The target was the OmpA-like domain of peptidoglycan-associated lipoprotein from Mesorhizobium japonicum: AQDFTVNIGDRIFFDTDSSSIRADAQTTLARQAQWLNQYKQYAIVVEGHADERGTREYNLALGARRAAAARDFLVSKGVASSRLKTISYGKERPVAVCDDISCWSQNRRAVTTLSGAG

The starting nanobody, numbered sequentially along its chain, was: EVQLVESGGGLVQAGGSLRLFCAASGFDFSRATVAWLRQAPGKRREWVAYISVDGRAHYADSVRDRFTISRDNAKNTVSLQMNSLKPEDTAIYFCAAEEAYSGSGSSGPGGKYHWGQGTQVTVSS

Predicted complex (target, then binder):
């Protein structure tokens, strides 16, 4: 599990107000899928997140779309859909808090988390 | 050279209105999210409004229903219509642009950011 986070990368990032998978994110998700197809014992939860801007309700929906987009990409690379679940945290789980665009960009993310085999 | 130039600031009485403009050049405006931020004396800079590449507008709670952001991609401008102004709206207002990820020369979570120099808005009581 720690190899996934450190060596593969567990998260991808989005542009403001977007749920489209960026080119850099496609590379990361492809590597995630390759790893997940090798280690099929892991169930997967894809967590979607947004930055603070906008309403709670809007950002919950945006997070859901981000998680779904990441999930769908993983499925397109051969990860069995039965292994994947999504959740949206909207803007409620920031990794960075400041009054700067650099903090907001860190929060616009989808995180691939592994839950234990068995 | 990238430039964002704000205009339209000034002194206005409480309850009044102002319209700010941001003129952009030197980058692909059609692929940028544009925001207004403000900084009052002694306070942290705070987000006010932004408009996405597809024209969807978002507002901070403190200005919702009073401010309207809009963009004109043909003229490379963004405006902020500010109505029902209050003394607490007094601040330097900055235009900022975030270019969408291009894949070229970019790394990390964010794209390129551009900031204007700001325009003063003063609301007298």
């Amino acid at each position: 599990a720690q190899d996934f986070t450190v060596n593969i990368g567990d998260r991808i990032f989005f542009d403001t107000d977007s749920s489209s998978i960026r080119a850099d994110a496609q590379t990361t998700l492809a590597r995630q899928a390759q790893w997940l197809n090798q280690y099929k014992q892991y169930a997967i939860v894809v967590e979607g997140h947004a930055d603070e801007r906008g309403t709670r309700e809007y950002n919950l929906a945006l997070g859901a779309r981000r998680a779904a987009a990441a999930r769908d990409f993983l499925v397109s690379k051969g990860v069995a859909s039965s292994r994947l679940k999504t959740i949206s945290y909207g803007k409620e789980r920031p990794v960075a808090v400041c009054d700067d665009i650099s903090c907001w960009s860190q929060n616009r993310r989808a995180v691939t988390t592994l839950s234990g085999a068995g | 050279e990238v430039q964002l130039v704000e205009s339209g600031g000034g002194l206005v009485q409480a309850g009044g209105s102002l319209r700010l403009f941001c003129a952009a050049s030197g980058f692909d405006f059609s692929r940028a999210t544009v925001a207004w931020l403000r900084q009052a004396p002694g306070k942290r800079r705070e987000w006010v409004a932004y408009i996405s590449v597809d024209g969807r507008a978002h507002y901070a709670d403190s200005v919702r229903d009073r401010f309207t952001i809009s963009r004109d991609n043909a003229k490379n401008t963004v405006s902020l219509q500010m109505n029902s102004l209050k003394p607490e709206d007094t601040a330097i207002y900055f235009c900022a642009a975030e270019e969408a990820y291009s894949g070229s020369g970019s790394s990390g979570p964010g794209g390129k950011y551009h900031w204007g120099q700001g325009t003063q808005v003063t609301v007298s009581s």

All structures and outcomes here were predicted by a model, and none was tested in the laboratory.

The first trial made the replacement A96→F in the binder's CDR3, where alanine had only grazed target I101. By the model, binding was about as likely as before, so the starting design remained the current lead. The phenylalanine rested against I101 while binder Y113 lost that contact, so one contact may simply have displaced another.

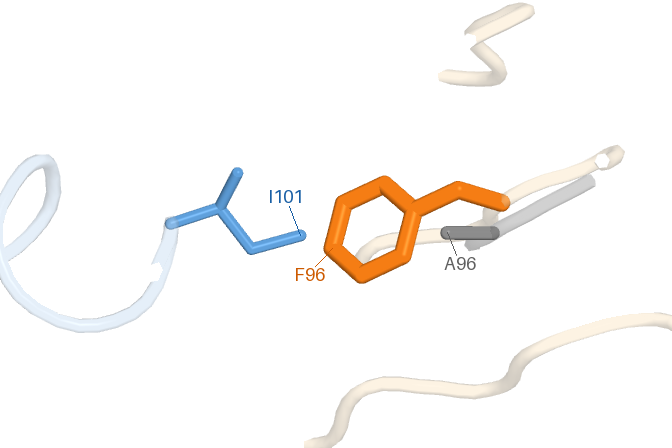
A96→F is shown beside target I101, with the old side chain gray, the new one orange and the target's residues blue. Dashes in these pictures mark polar contacts in a single prediction; the text follows the consensus of the predictions, so the two can differ.

Next came H58→N in CDR2. The histidine had hydrogen-bonded to target D17 and leaned on target Y58. The model judged this variant less likely to bind. Asparagine touched target G54 and Y58 but made no bond to D17, a loss that probably mattered with the rest of CDR2 unchanged.

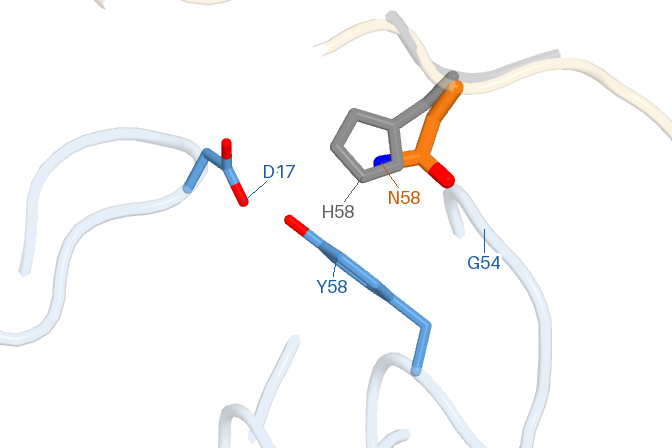
H58→N is shown with target D17, G54 and Y58.

The third trial combined S52→T, A100→S, S107→Y and K112→T. Binder S52 had hydrogen-bonded to target D17, A100 had brushed target D15, and the other two had no lasting contacts. Binding became less likely in the model. Y107 reached target G9, while T52 touched D17 without the hydrogen bond. That loss may have contributed, though the trial did not isolate it.

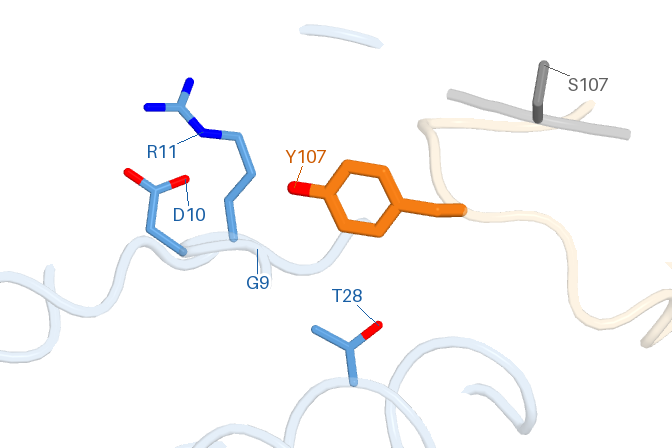
S107→Y is shown with target G9, D10, R11 and T28, with the old binder overlaid on the new pose.

The fourth trial, P109→W, changed a CDR3 proline that nestled against target F13, S105 and Q106 and made a backbone hydrogen bond to target R22. The variant was predicted to be less likely to bind. The model could not place it reliably, but tryptophan was plausibly too bulky, or the loop needed proline's rigidity.

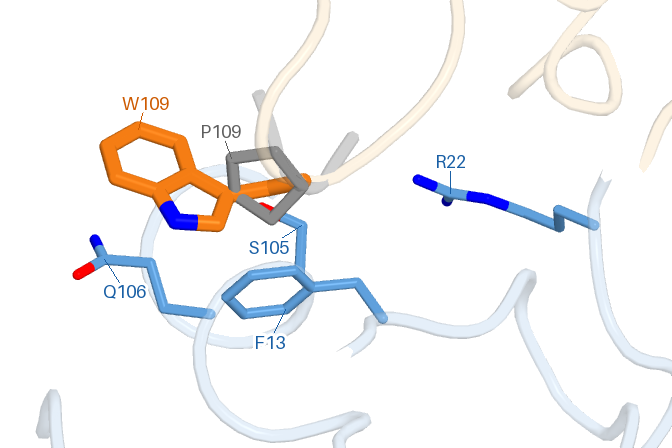
P109→W is shown with target F13, R22, S105 and Q106.

The fifth trial took A100→S alone, where the CDR3 alanine lightly touched target D15. The predicted chance of binding was essentially unchanged, and the replacement was not kept. Serine touched D15 just as faintly, so its hydroxyl apparently added little.

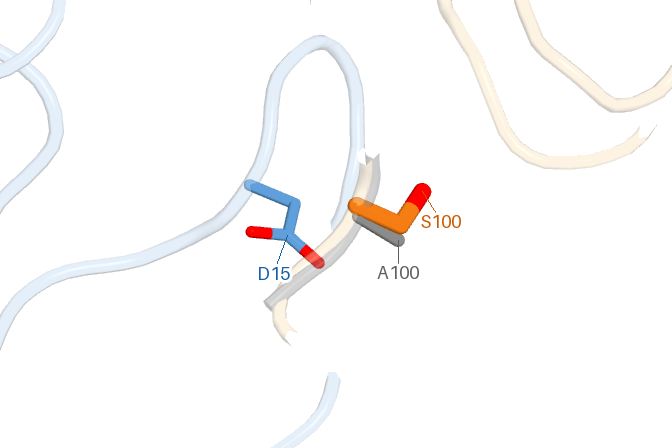
A100→S is shown beside target D15.

In the sixth trial, Y113→H altered a CDR3 tyrosine lying against target I101. By the model, this design was more likely to bind, and it became the current lead. Histidine lay against the same isoleucine. The smaller ring may have fitted more comfortably, but the contacts did not explain the gain.

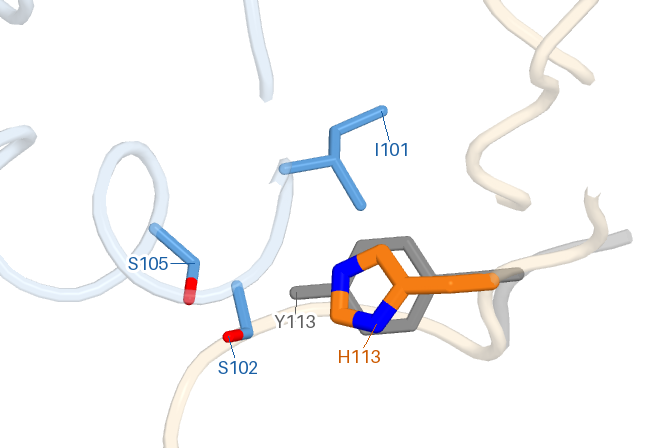
Y113→H is shown with target I101, S102 and S105.

The seventh trial made V53→T at a CDR2 position with no regular partner on the target. The modelled likelihood of binding held level, and valine stayed. Threonine, similar in size but more polar, found no partner either.

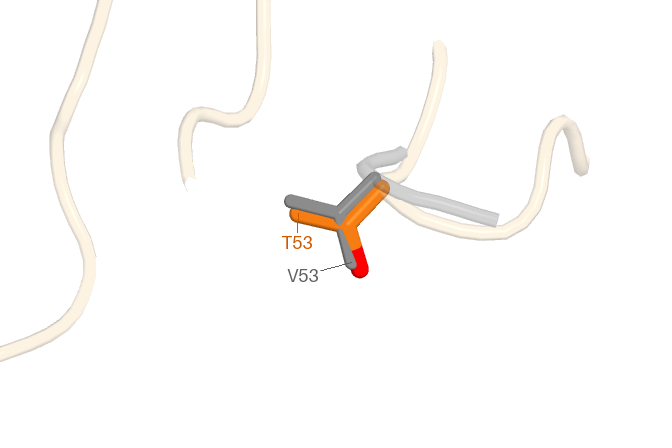
V53→T is shown, with no target residue near enough to draw.

The eighth trial made four replacements in CDR2: S52→N, D54→E, A57→T and H58→N. In the current lead, S52 touched target D17, D54 held a like charge near it, and H58 hydrogen-bonded to it while resting on target Y58. Binder A57 had no stable contact. The model found the combination more likely to bind, and all four were carried forward.

Binder N52 now hydrogen-bonded to the backbone of target T16 and D17, and binder Y50 gained a hydrogen bond to D17, although binder E98 lost one to T16. E54 and T57 made no sustained contact, and N58 only skimmed the target. The new bonds and reduced charge repulsion may have outweighed losing the histidine, but no single replacement could be credited.

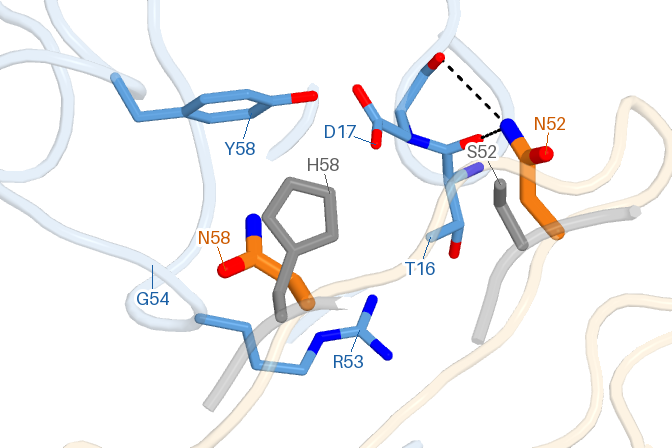
H58→N and S52→N are shown with target T16, D17, R53, G54 and Y58.

The ninth trial joined V34→F in CDR1 with T57→A, N58→H and S107→Y. Of the old residues, only N58 reached the target, grazing its R53, G54 and Y58. This variant was probably less likely to bind, by the model, and was set aside. H58 regained its hydrogen bond to target D17 as binder Y50 lost its own, while the other three stayed out of steady contact. Further hydrogen bonds appeared elsewhere, so the contacts offered no clear explanation.

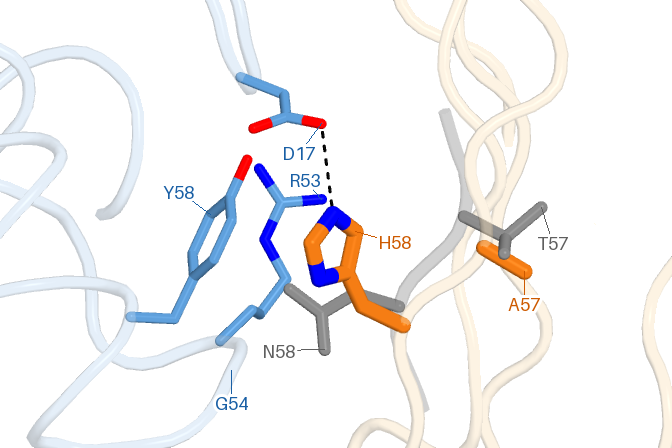
N58→H and T57→A are shown with target D17, R53, G54 and Y58.

The tenth trial made N52→K, R56→K, A100→K and H113→M. N52 had bonded to the target backbone at T16 and D17, and R56 had held D17 through a salt bridge and a bond to its backbone. A100 had brushed target D15, and H113 had rested on target I101. Predicted binding became far less likely. No reliable arrangement emerged, though disturbing two partners of D17 at once was a plausible cause.

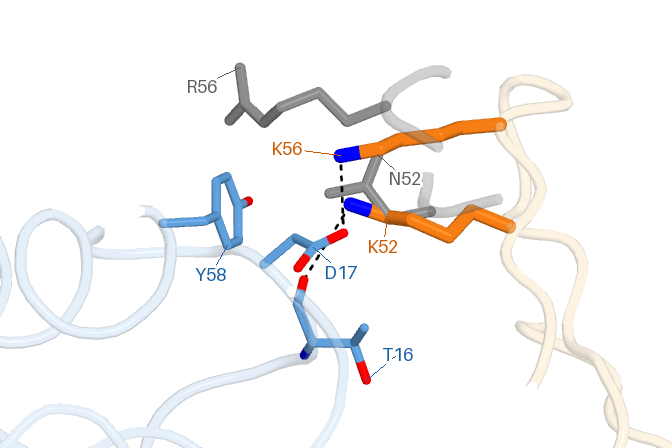
N52→K and R56→K are shown with target T16, D17 and Y58.

In the eleventh trial, G55→D changed a CDR2 glycine that had no persistent target contact. The model saw little difference, and the current lead stood. The aspartate also stayed clear, which probably made its charge harmless.

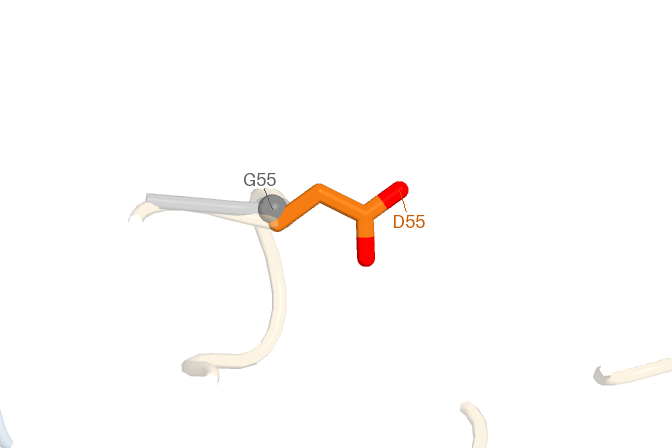
G55→D is shown, with no target residue within drawing range.

The twelfth trial was G110→L, at a CDR3 glycine in glancing contact with target S105 and R108. The model rated it far less likely to bind. Leucine met target S102, but neighboring binder P109 lost its backbone bond to target R22, and binder Y50 lost its bond to target D17. A bulky side chain in place of flexible glycine may have shifted the loop and the binder's seating with it.

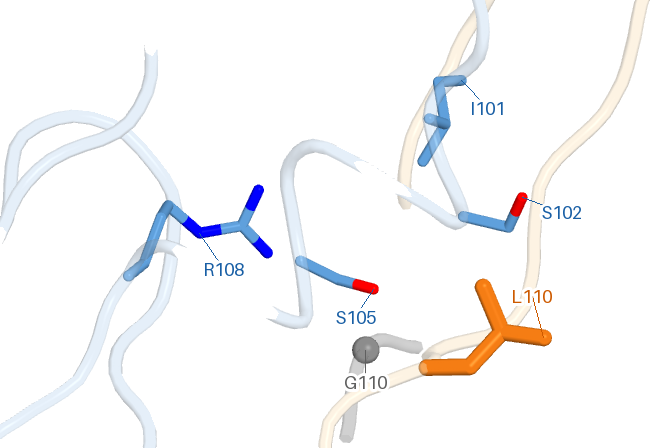
G110→L is shown with target I101, S102, S105 and R108.

The thirteenth trial repeated V53→T, with the valine still lacking a target partner. This time binding was more likely, by the model, and the variant became the current lead. Threonine made no steady contact either, leaving the gain unexplained. Its neighbors had changed to N52 and E54 since the seventh trial, so an effect within the loop was possible.

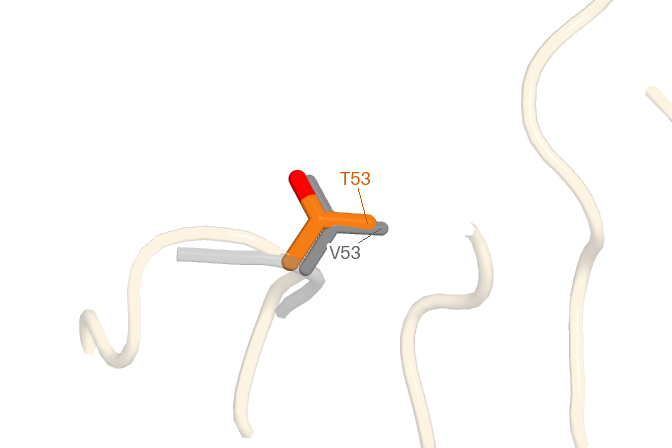
V53→T is shown in CDR2, with no target residue close enough to appear.

The fourteenth trial combined N52→R, R56→Y, Y101→H and H113→V. N52 and R56 had bonded to the target backbone around D17. Y101 had made a backbone hydrogen bond to target D15 and lain across target R22 and D24, while H113 touched target I101. The result was far less likely to bind in the model, which gave it no dependable placement. Changing four contacting residues probably removed too much support.

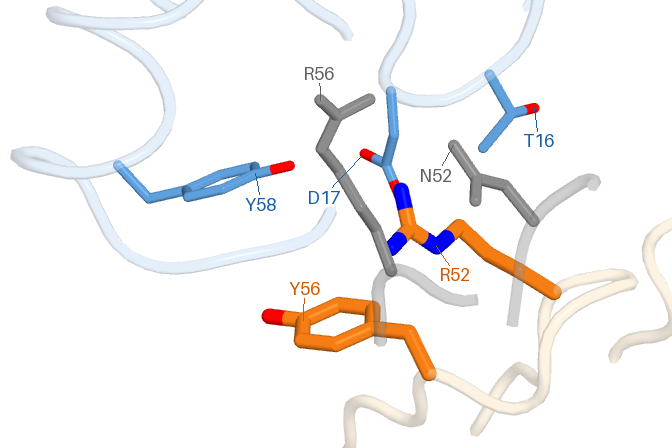
N52→R and R56→Y are shown with target T16, D17 and Y58.

The fifteenth trial brought N52→Y, E98→L, Y101→K and P109→F. Binder E98 had formed a salt bridge with target R108 and touched target I101. N52 had held the target backbone at T16 and D17, and Y101 and P109 had both engaged target R22 and nearby residues. By the model, binding was far less likely, and the new contacts were uncertain. The lost charge pair or the large rings at 52 and 109 could each have contributed.

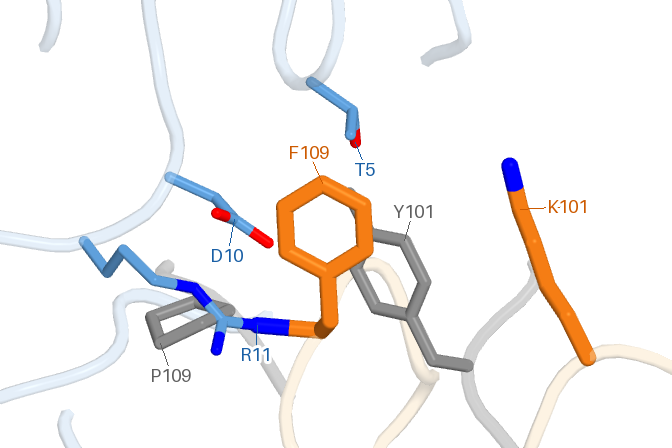
P109→F and Y101→K are shown with target T5, D10 and R11, with the old binder overlaid on the new pose.

The sixteenth trial returned to G55→D, where glycine still had no firm contact. Predicted binding was neither more nor less likely, and glycine was retained. Aspartate again stayed off the target, and a salt bridge gained between binder R56 and target D17 brought no evident benefit.

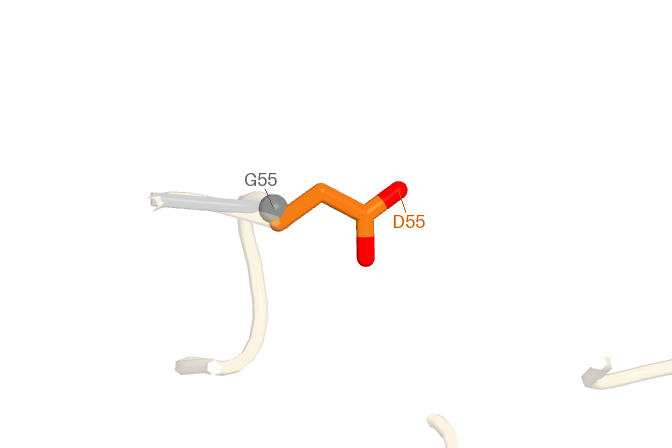
G55→D is shown in CDR2, with no target residue near enough to draw.

The seventeenth trial, F29→S, changed a CDR1 phenylalanine without a consistent target contact. The model's verdict hardly moved, and the current lead was unchanged. Serine made no such contact either, suggesting that this position contributed little to the interface.

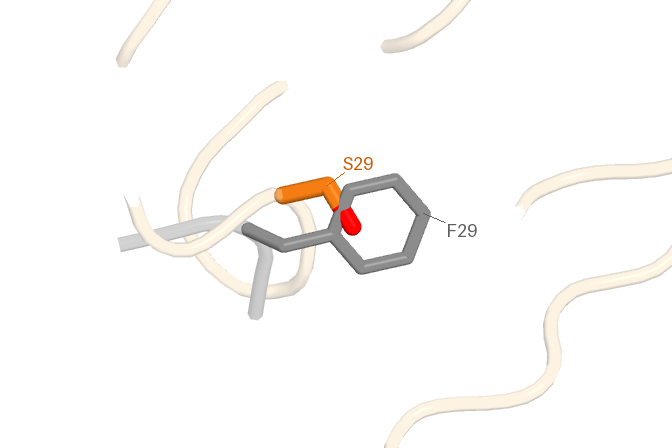
F29→S is shown, with no target residue within drawing range.

The eighteenth trial made N52→R, R56→N, A100→Q and P109→M. N52 and R56 had gripped the target backbone around D17, A100 had grazed target D15, and P109 had sat against target F13, S105 and Q106. The model found binding far less likely and could not settle on a pose. Disrupting both CDR2 and CDR3 contacts was a likely reason, though their shares could not be separated.

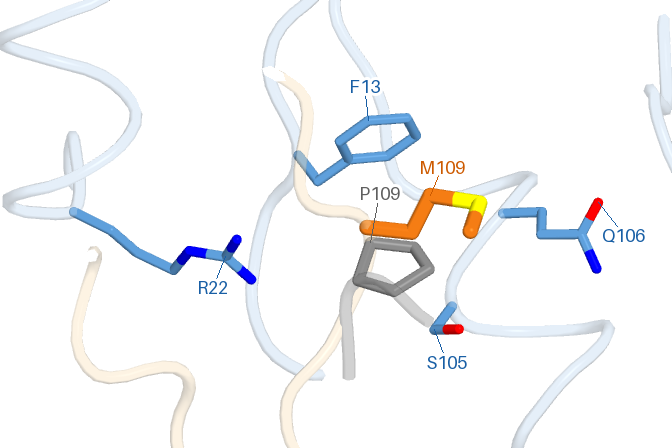
P109→M is shown with target F13, R22, S105 and Q106.

The best design overall came from the thirteenth trial and carried S52→N, V53→T, D54→E, A57→T, H58→N and Y113→H. By the model, it was far more likely to bind than the start, and its interface was confidently predicted.

Its sequence was: EVQLVESGGGLVQAGGSLRLFCAASGFDFSRATVAWLRQAPGKRREWVAYINTEGRTNYADSVRDRFTISRDNAKNTVSLQMNSLKPEDTAIYFCAAEEAYSGSGSSGPGGKHHWGQGTQVTVSS

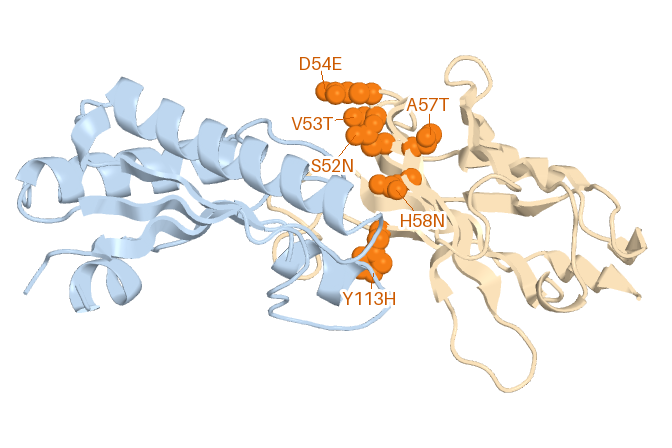
The whole final complex is shown with the target pale blue, the binder pale orange and the side chains that differ from the start as orange spheres.

For this target, the predictions favored hydrogen-bonding partners around its T16 and D17, supplied by binder Y50, N52 and R56, with no acidic side chain pressed close to D17. They also favored threonine at binder position 53, but only in the revised CDR2. In CDR3, the favored design placed an acidic E98 against target R108, an aromatic Y101 across target R22 and D24, and a compact P109 against target F13, S105 and Q106. Histidine was preferred to tyrosine at binder position 113, beside target I101. Binder T33 touched target T16, and the hydrophobic framework residues L37 and W47 covered target W104, though none of these three was varied.

The predictions argued most directly against bulk at binder positions 109 and 110, and against giving up a hydrogen bond to target D17 without compensation. Every combination that put a long or aromatic side chain at binder position 52 also fared far worse in the model, although that replacement was never tried alone.